# Editing a nanobody against an acyl-CoA thioesterase

A glutamate on a helix, with small hydrophobic residues nearby, marks this site on an acyl-CoA thioesterase from uncultured Pseudoteredinibacter sp. The binder is a nanobody. All structures and binding effects here are computer predictions, not measurements.

Target: MHQIPILPRSSETNSGGHIGATALSVWFEEGCQAFIVHILPGFDFNYFMARTEQNFLREIFHGTEVSVRNYVHKIGNSSVSIGHQVWQNDQLCSEAISVVVYVSRESNKPAPLPDFVRETLQKHLKPEESDN

Starting nanobody: QVQLQESGGGLVQAGGSLRLSCATSTHLNGIIYVAWFRQAPGKEREFVAVLFLRTGYTDYANSVKNRFTISRDNAKNTVYLQMNSLKPEDTAVYYCAAKGPRYGFGFRVYQVNWGQGTQVTVSS

Backbone model:
Amino acid sequence: MHQIPILPRSSETNSGGHIGATALSVWFEEGCQAFIVHILPGFDFNYFMARTEQNFLREIFHGTEVSVRNYVHKIGNSSVSIGHQVWQNDQLCSEAISVVVYVSRESNKPAPLPDFVRETLQKHLKPEESDN
Amino acid sequence: QVQLQESGGGLVQAGGSLRLSCATSTHLNGIIYVAWFRQAPGKEREFVAVLFLRTGYTDYANSVKNRFTISRDNAKNTVYLQMNSLKPEDTAVYYCAAKGPRYGFGFRVYQVNWGQGTQVTVSS
């Protein structure tokens, strides 16, 4: 599973020293971009974020590195759902889904995923997510 | 749209070093990432390195790990690729690419913009 390390900053905490939801949204967006670069290097995957879902399972503390793990959750005609997990100290702290919509550079409108993009995304489906 | 200009390419002997520069037309804080790619004659363009500007996360192609380092200078709106222990197989045109917002159509789209490239030649 693809992952990126992030060190939570004290500026990202609430008054109790715990990471707030706004910081998590930034980490998930960064995770989405890093994942796309990793699996489709050099392809101009123009997109907009259509929807996000976030679950907060455990508090996250600044000063200890987190792992933001990324995978393909679902593949649509023009959209991709990217799954995210945040781990700290070997515990799952948050999960999210980011739905991105592919945009044609020529038309500036949503367009079907190119075949090679779809094929690449299929290789990164989380195995548990492929069970119906 | 952000415009990119590479510089710092040239001829170097194997084992030598070069530093490539990618100057951006906008402040780096508006850019999501800057990446380096390279293309040798007769080959496809390949990924070299990426720097995510908000978190500082970096990643590298396996062929360049521990030899190349990507970094930034915010005051100069510039991203660098320090290339050490160069090998003849590092010979290529090196391109920088930046992912940032595209304006003008009523909603924000993120897109990649490319520089024009700089030649690196490593002689044996």

Numbering is sequential along each chain, not by an antibody scheme. Each round edits the template, the best design so far.

## Round 1: F52H and F105Y

Do F52H and F105Y together strengthen, weaken or preserve binding?

Result: They greatly weaken it, by this estimate. In the template, F52 of CDR2 rests against target E30, Q33 and A34, and F105 of CDR3 against target N108. Both replacements are more polar, but the variant has no reliable placement, so the cause stays open.

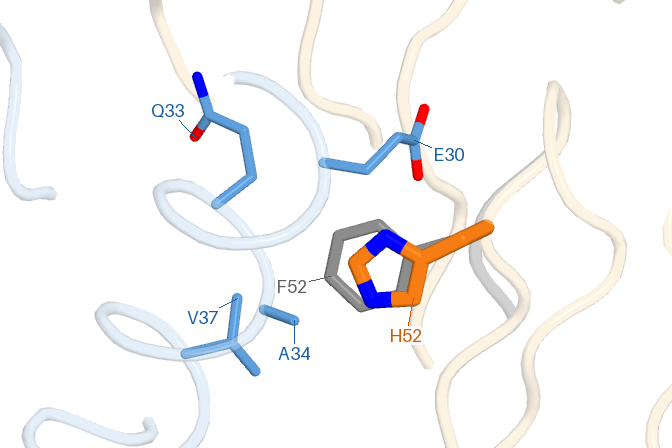
F52H near target E30, Q33, A34 and V37, with the old side chain gray, the new orange and target residues blue. Dashes in these pictures mark polar contacts in a single prediction; the discussion ignores those that don't recur across predictions.

## Round 2: R54P and Y57F

True or false: R54P with Y57F, both in CDR2, strengthens binding.

Result: False; predicted binding is far weaker. The template's R54 touches target V26, and its Y57 covers target I4, P5 and A34. Proline restricts the backbone and phenylalanine lacks a hydroxyl, but with no trustworthy pose, neither can be singled out.

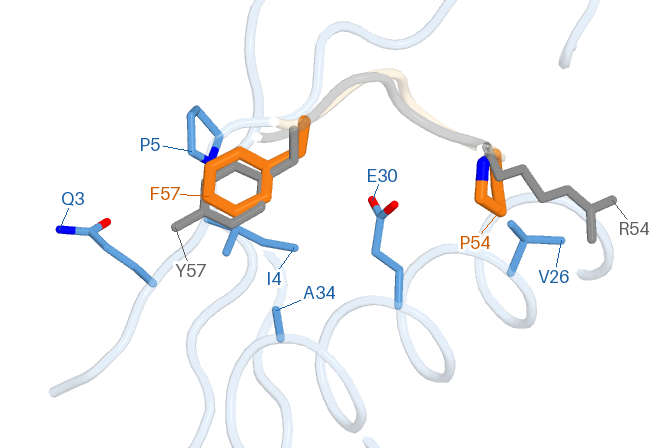
R54P and Y57F near target I4, P5, V26, E30 and A34.

## Round 3: R102D and V112N

Is the CDR3 pair R102D and V112N positive, negative or null for affinity?

Result: Positive, most likely. D102 gives up the arginine's hydrogen bond to target N108. N112 offers a polar amide to target D44, hydrogen-bonding to it while keeping a backbone bond to target R105. Binder R54 also gains a backbone bond to target E30. The edits share the credit, and both enter the template.

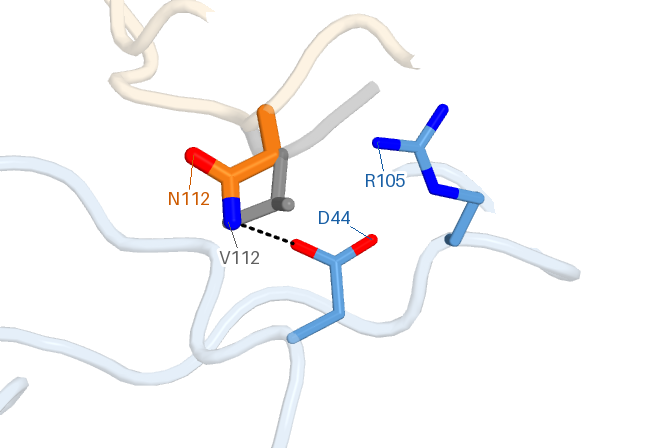
V112N beside target D44 and R105.

## Round 4: Q111R

How does Q111R, in CDR3, fare against the template?

Result: It is predicted to fare better. Arginine lies against target N46 as glutamine did, and binder K99 gains a salt bridge with target D44. Extra positive charge may suit the surroundings of this acidic loop residue. R111 is carried forward.

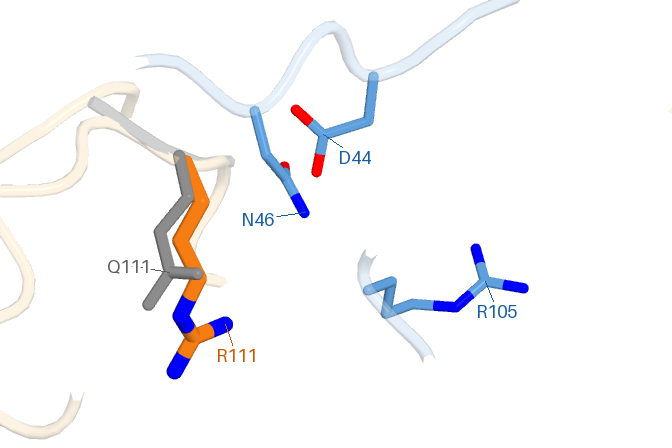
Q111R with target D44, N46 and R105.

## Round 5: I32V

Is I32V, in CDR1, harmful or helpful to the complex?

Result: Harmful, as modelled. Isoleucine reaches target E29 and Q33, whereas valine, one carbon shorter, only grazes Q33. Binder K99 also loses its salt bridge, suggesting that this reach steadies other contacts.

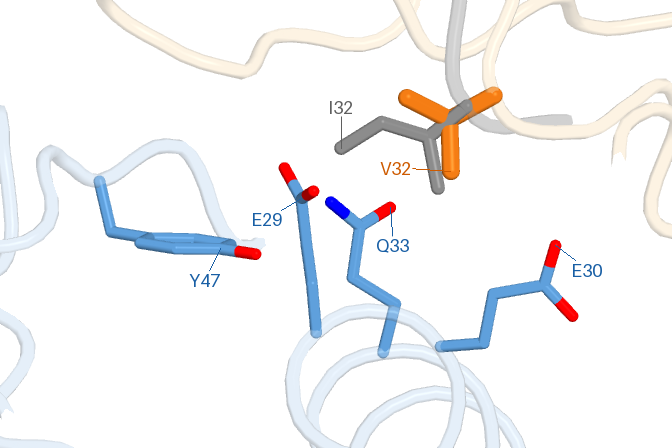
I32V with target E29, E30, Q33 and Y47.

## Round 6: K99Q

Does K99Q, in CDR3, strengthen, weaken or preserve binding?

Result: It sharply weakens it, by this estimate. Lysine forms a salt bridge with target D44 and a hydrogen bond to the backbone of target F45. Shorter, neutral glutamine makes neither, so length and charge probably both matter.

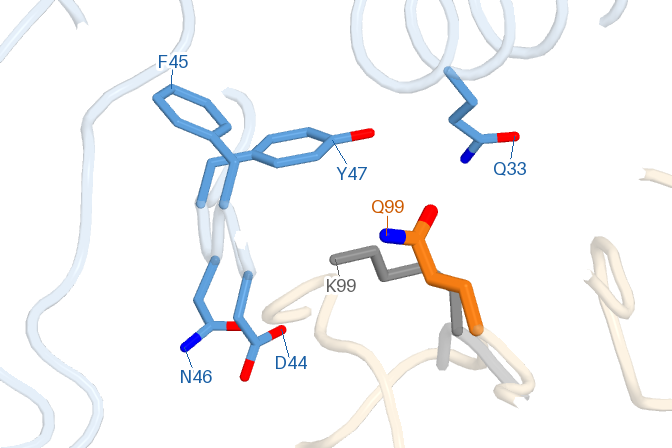
K99Q with target Q33, D44, F45, N46 and Y47.

## Round 7: R54S and Y57R

True or false: R54S with Y57R strengthens binding.

Result: False; predicted binding gets weaker. Serine loses the salt bridges that R54 now makes with target E29 and E30. R57 forms its own with E30 and still contacts target I4 and P5, but leaves A34. Moving the charge apparently fails to cover the combined losses.

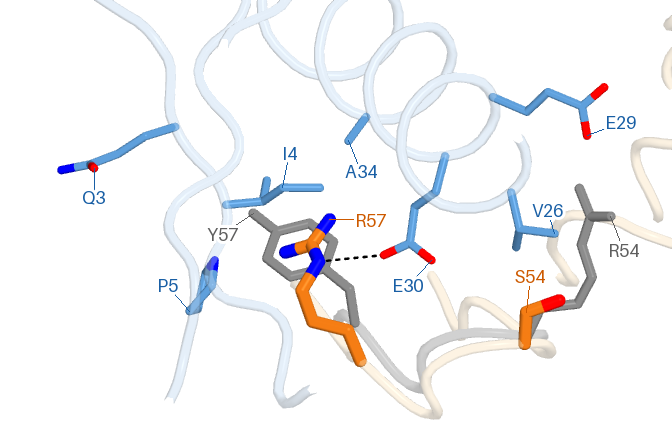
R54S and Y57R near target I4, P5, V26, E29, E30 and A34.

## Round 8: F52A and F105L

Rate F52A with F105L as positive, negative or null for affinity.

Result: Strongly negative, most likely. L105 still meets target N108, but A52 keeps only target E30, losing Q33 and A34. The missing ring at 52 is the likelier cause, though the pair cannot establish that.

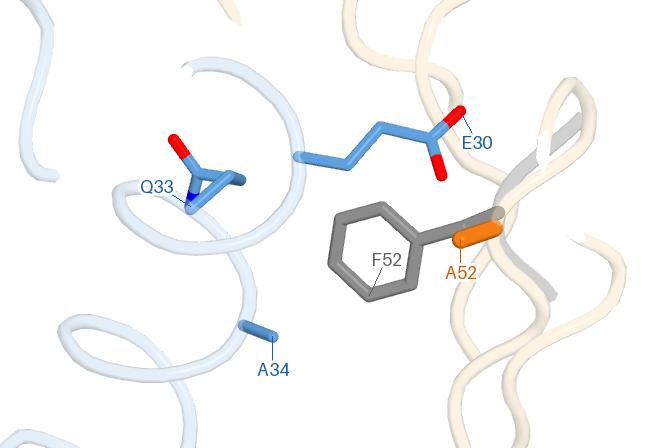
F52A with target E30, Q33 and A34.

## Round 9: G100I

How does G100I, in CDR3, compare with the template?

Result: It is expected to fare worse. Neither residue makes lasting contact with the target, yet binder I32 and R54 both lose target E29. A branched side chain may disturb a loop shape that glycine allows.

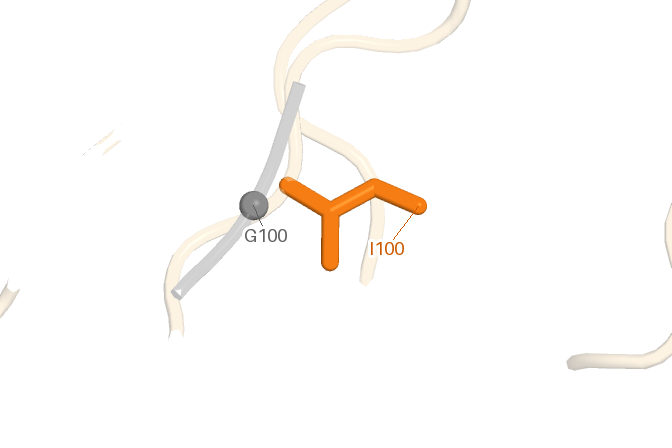
G100I, with no target residue close enough to draw.

## Round 10: F52L

Does F52L harm or help the complex?

Result: It is very harmful in the prediction. Like alanine, leucine retains target E30 but loses Q33 and A34. This time the edit stands alone, suggesting that hydrophobicity is not enough and that a broad, flat ring is needed to span the helix.

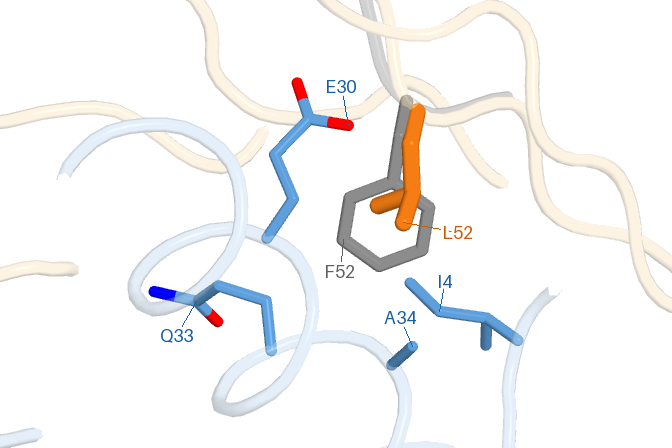
F52L with target I4, E30, Q33 and A34.

## Round 11: R108P

Does R108P, in CDR3, strengthen, weaken or preserve binding?

Result: It strengthens it, by this estimate. Both residues merely brush target Y47 and F48, so contacts do not explain the gain. Proline may stiffen the loop in a useful shape. P108 joins the template.

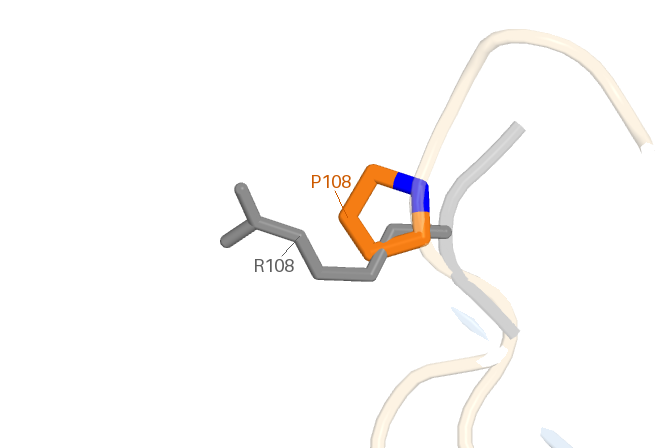
R108P, with no target residue near enough to show.

## Round 12: F52Y

True or false: F52Y strengthens binding.

Result: False; modelled binding weakens. Tyrosine keeps the ring's contacts and adds hydrogen bonds to the backbone of target Q33 and A34, while binder D59 loses its bond to target H38. Accommodating the hydroxyl may cost more than the new bonds return.

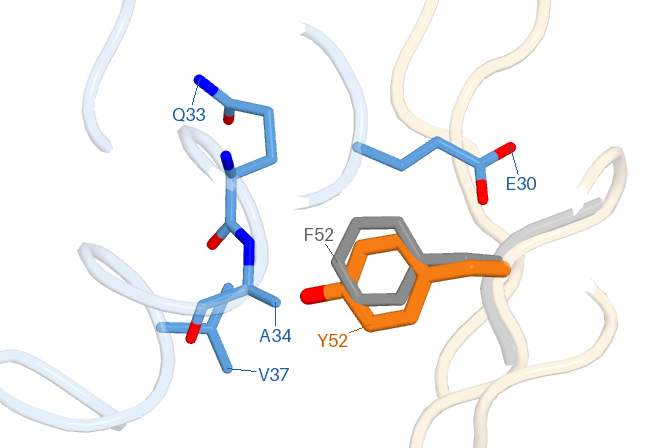
F52Y with target E30, Q33, A34 and V37.

## Round 13: R54N

Is R54N positive, negative or null for affinity?

Result: Null, most likely. Asparagine gives up the salt bridges to target E29 and E30, but keeps contact with V26 and the backbone bond to E30, and adds a hydrogen bond to E30. Charge therefore seems optional when a polar group takes over. The template keeps R54.

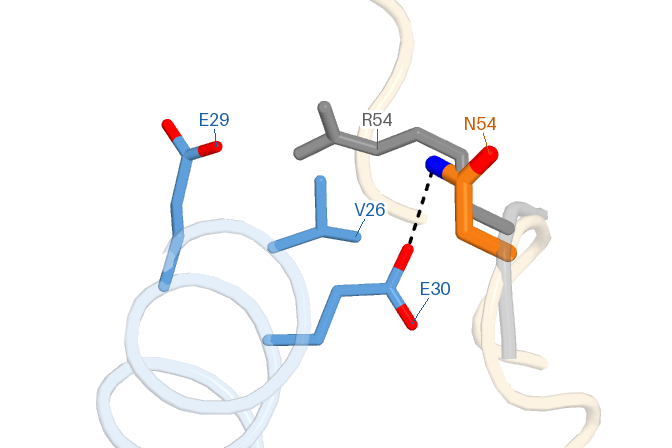
R54N with target V26, E29 and E30.

## Round 14: Y110L

How does Y110L, in CDR3, fare against the template?

Result: Far worse, the prediction says. Leucine preserves both the backbone-to-backbone hydrogen bond and the packing with target Y47, so local contacts leave the drop unexplained. Farther away, binder I32 loses target E29 and binder D59 loses target H38; the ring may help position the nanobody.

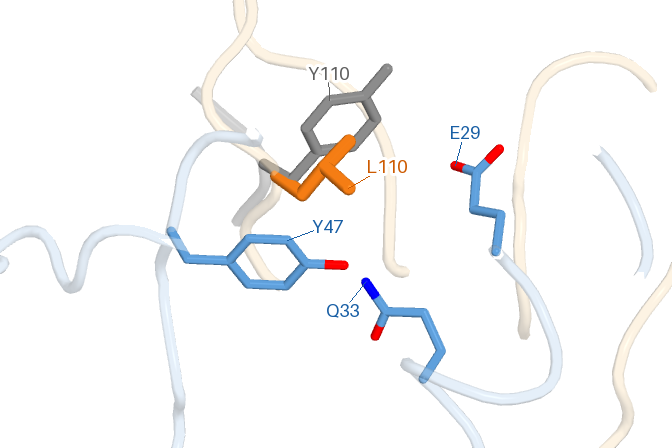
Y110L with target E29, Q33 and Y47.

## Round 15: Y57S

Is Y57S harmful or helpful to the complex?

Result: Very harmful, as computed. Tyrosine covers the hydrophobic patch of target I4, P5 and A34, while serine only skims P5 and I6. It is probably too small to shield this surface from water.

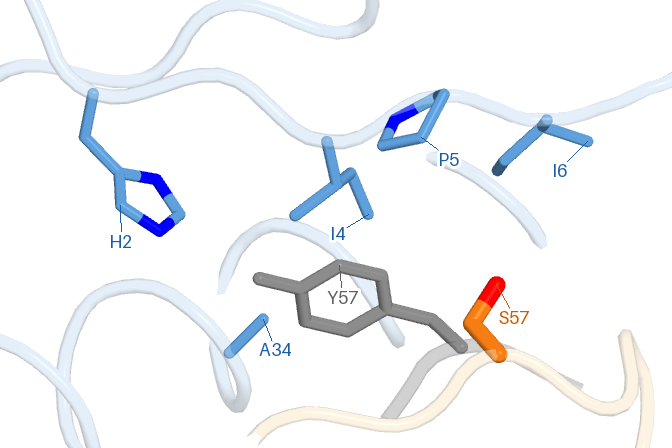
Y57S with target H2, I4, P5, I6 and A34.

## Round 16: Y110E

Does Y110E strengthen, weaken or preserve binding?

Result: It greatly weakens it, by this estimate. The nanobody shifts, and glutamate loses both the backbone bond and the packing with target Y47, making only faint contact with target R105. Together with leucine, this points to a need for the aromatic ring.

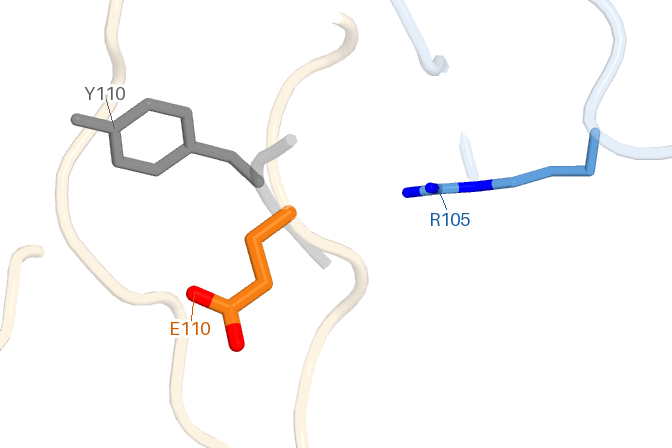
Y110E near target R105, with the old binder laid onto the new pose.

## Round 17: K99Q

True or false: K99Q strengthens binding when the template contains P108.

Result: False; predicted binding is again far weaker. The links to target D44 and F45 vanish, and binder R54 loses its salt bridge with target E29. The lysine appears just as necessary in this template.

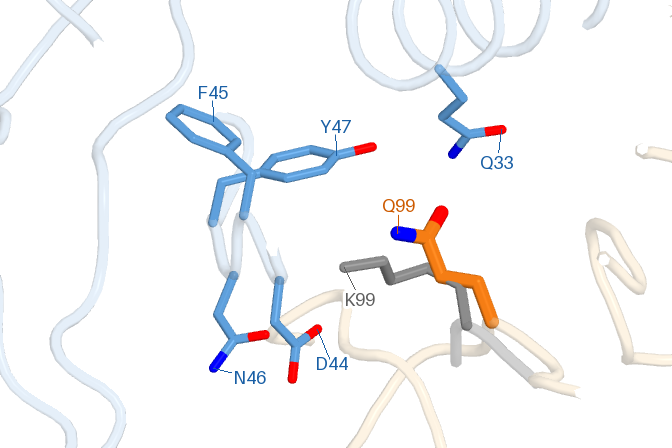
K99Q beside target Q33, D44, F45, N46 and Y47.

## What this target wants

The best design carries R102D, R108P, Q111R and V112N. It is predicted to bind far better than the start, with a confidently modelled interface.

Final nanobody: QVQLQESGGGLVQAGGSLRLSCATSTHLNGIIYVAWFRQAPGKEREFVAVLFLRTGYTDYANSVKNRFTISRDNAKNTVYLQMNSLKPEDTAVYYCAAKGPDYGFGFPVYRNNWGQGTQVTVSS

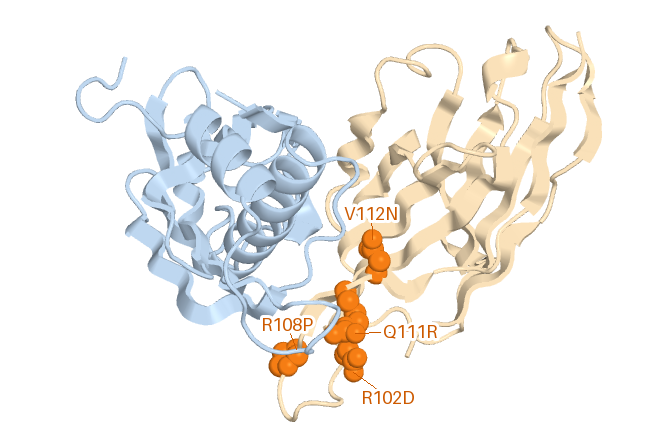
The final complex, with the target pale blue, the binder pale orange and the changed side chains as orange spheres.

Along the target helix, the predictions favor isoleucine at binder position 32 and phenylalanine at 52. They favor tyrosine at 57 over the hydrophobic patch, and arginine or asparagine at 54 to engage target E30.

In CDR3, they favor lysine at 99 for target D44 and F45, tyrosine at 110 against target Y47, and arginine at 111 beside target N46. Glycine at 100 and proline at 108 probably serve loop shape. D102 and N112 are supported only as a pair.

The predictions argue against shrinking side chains at 32, 52 and 57, adding a hydroxyl at 52, neutralizing K99, putting bulk at 100 or removing the ring at 110.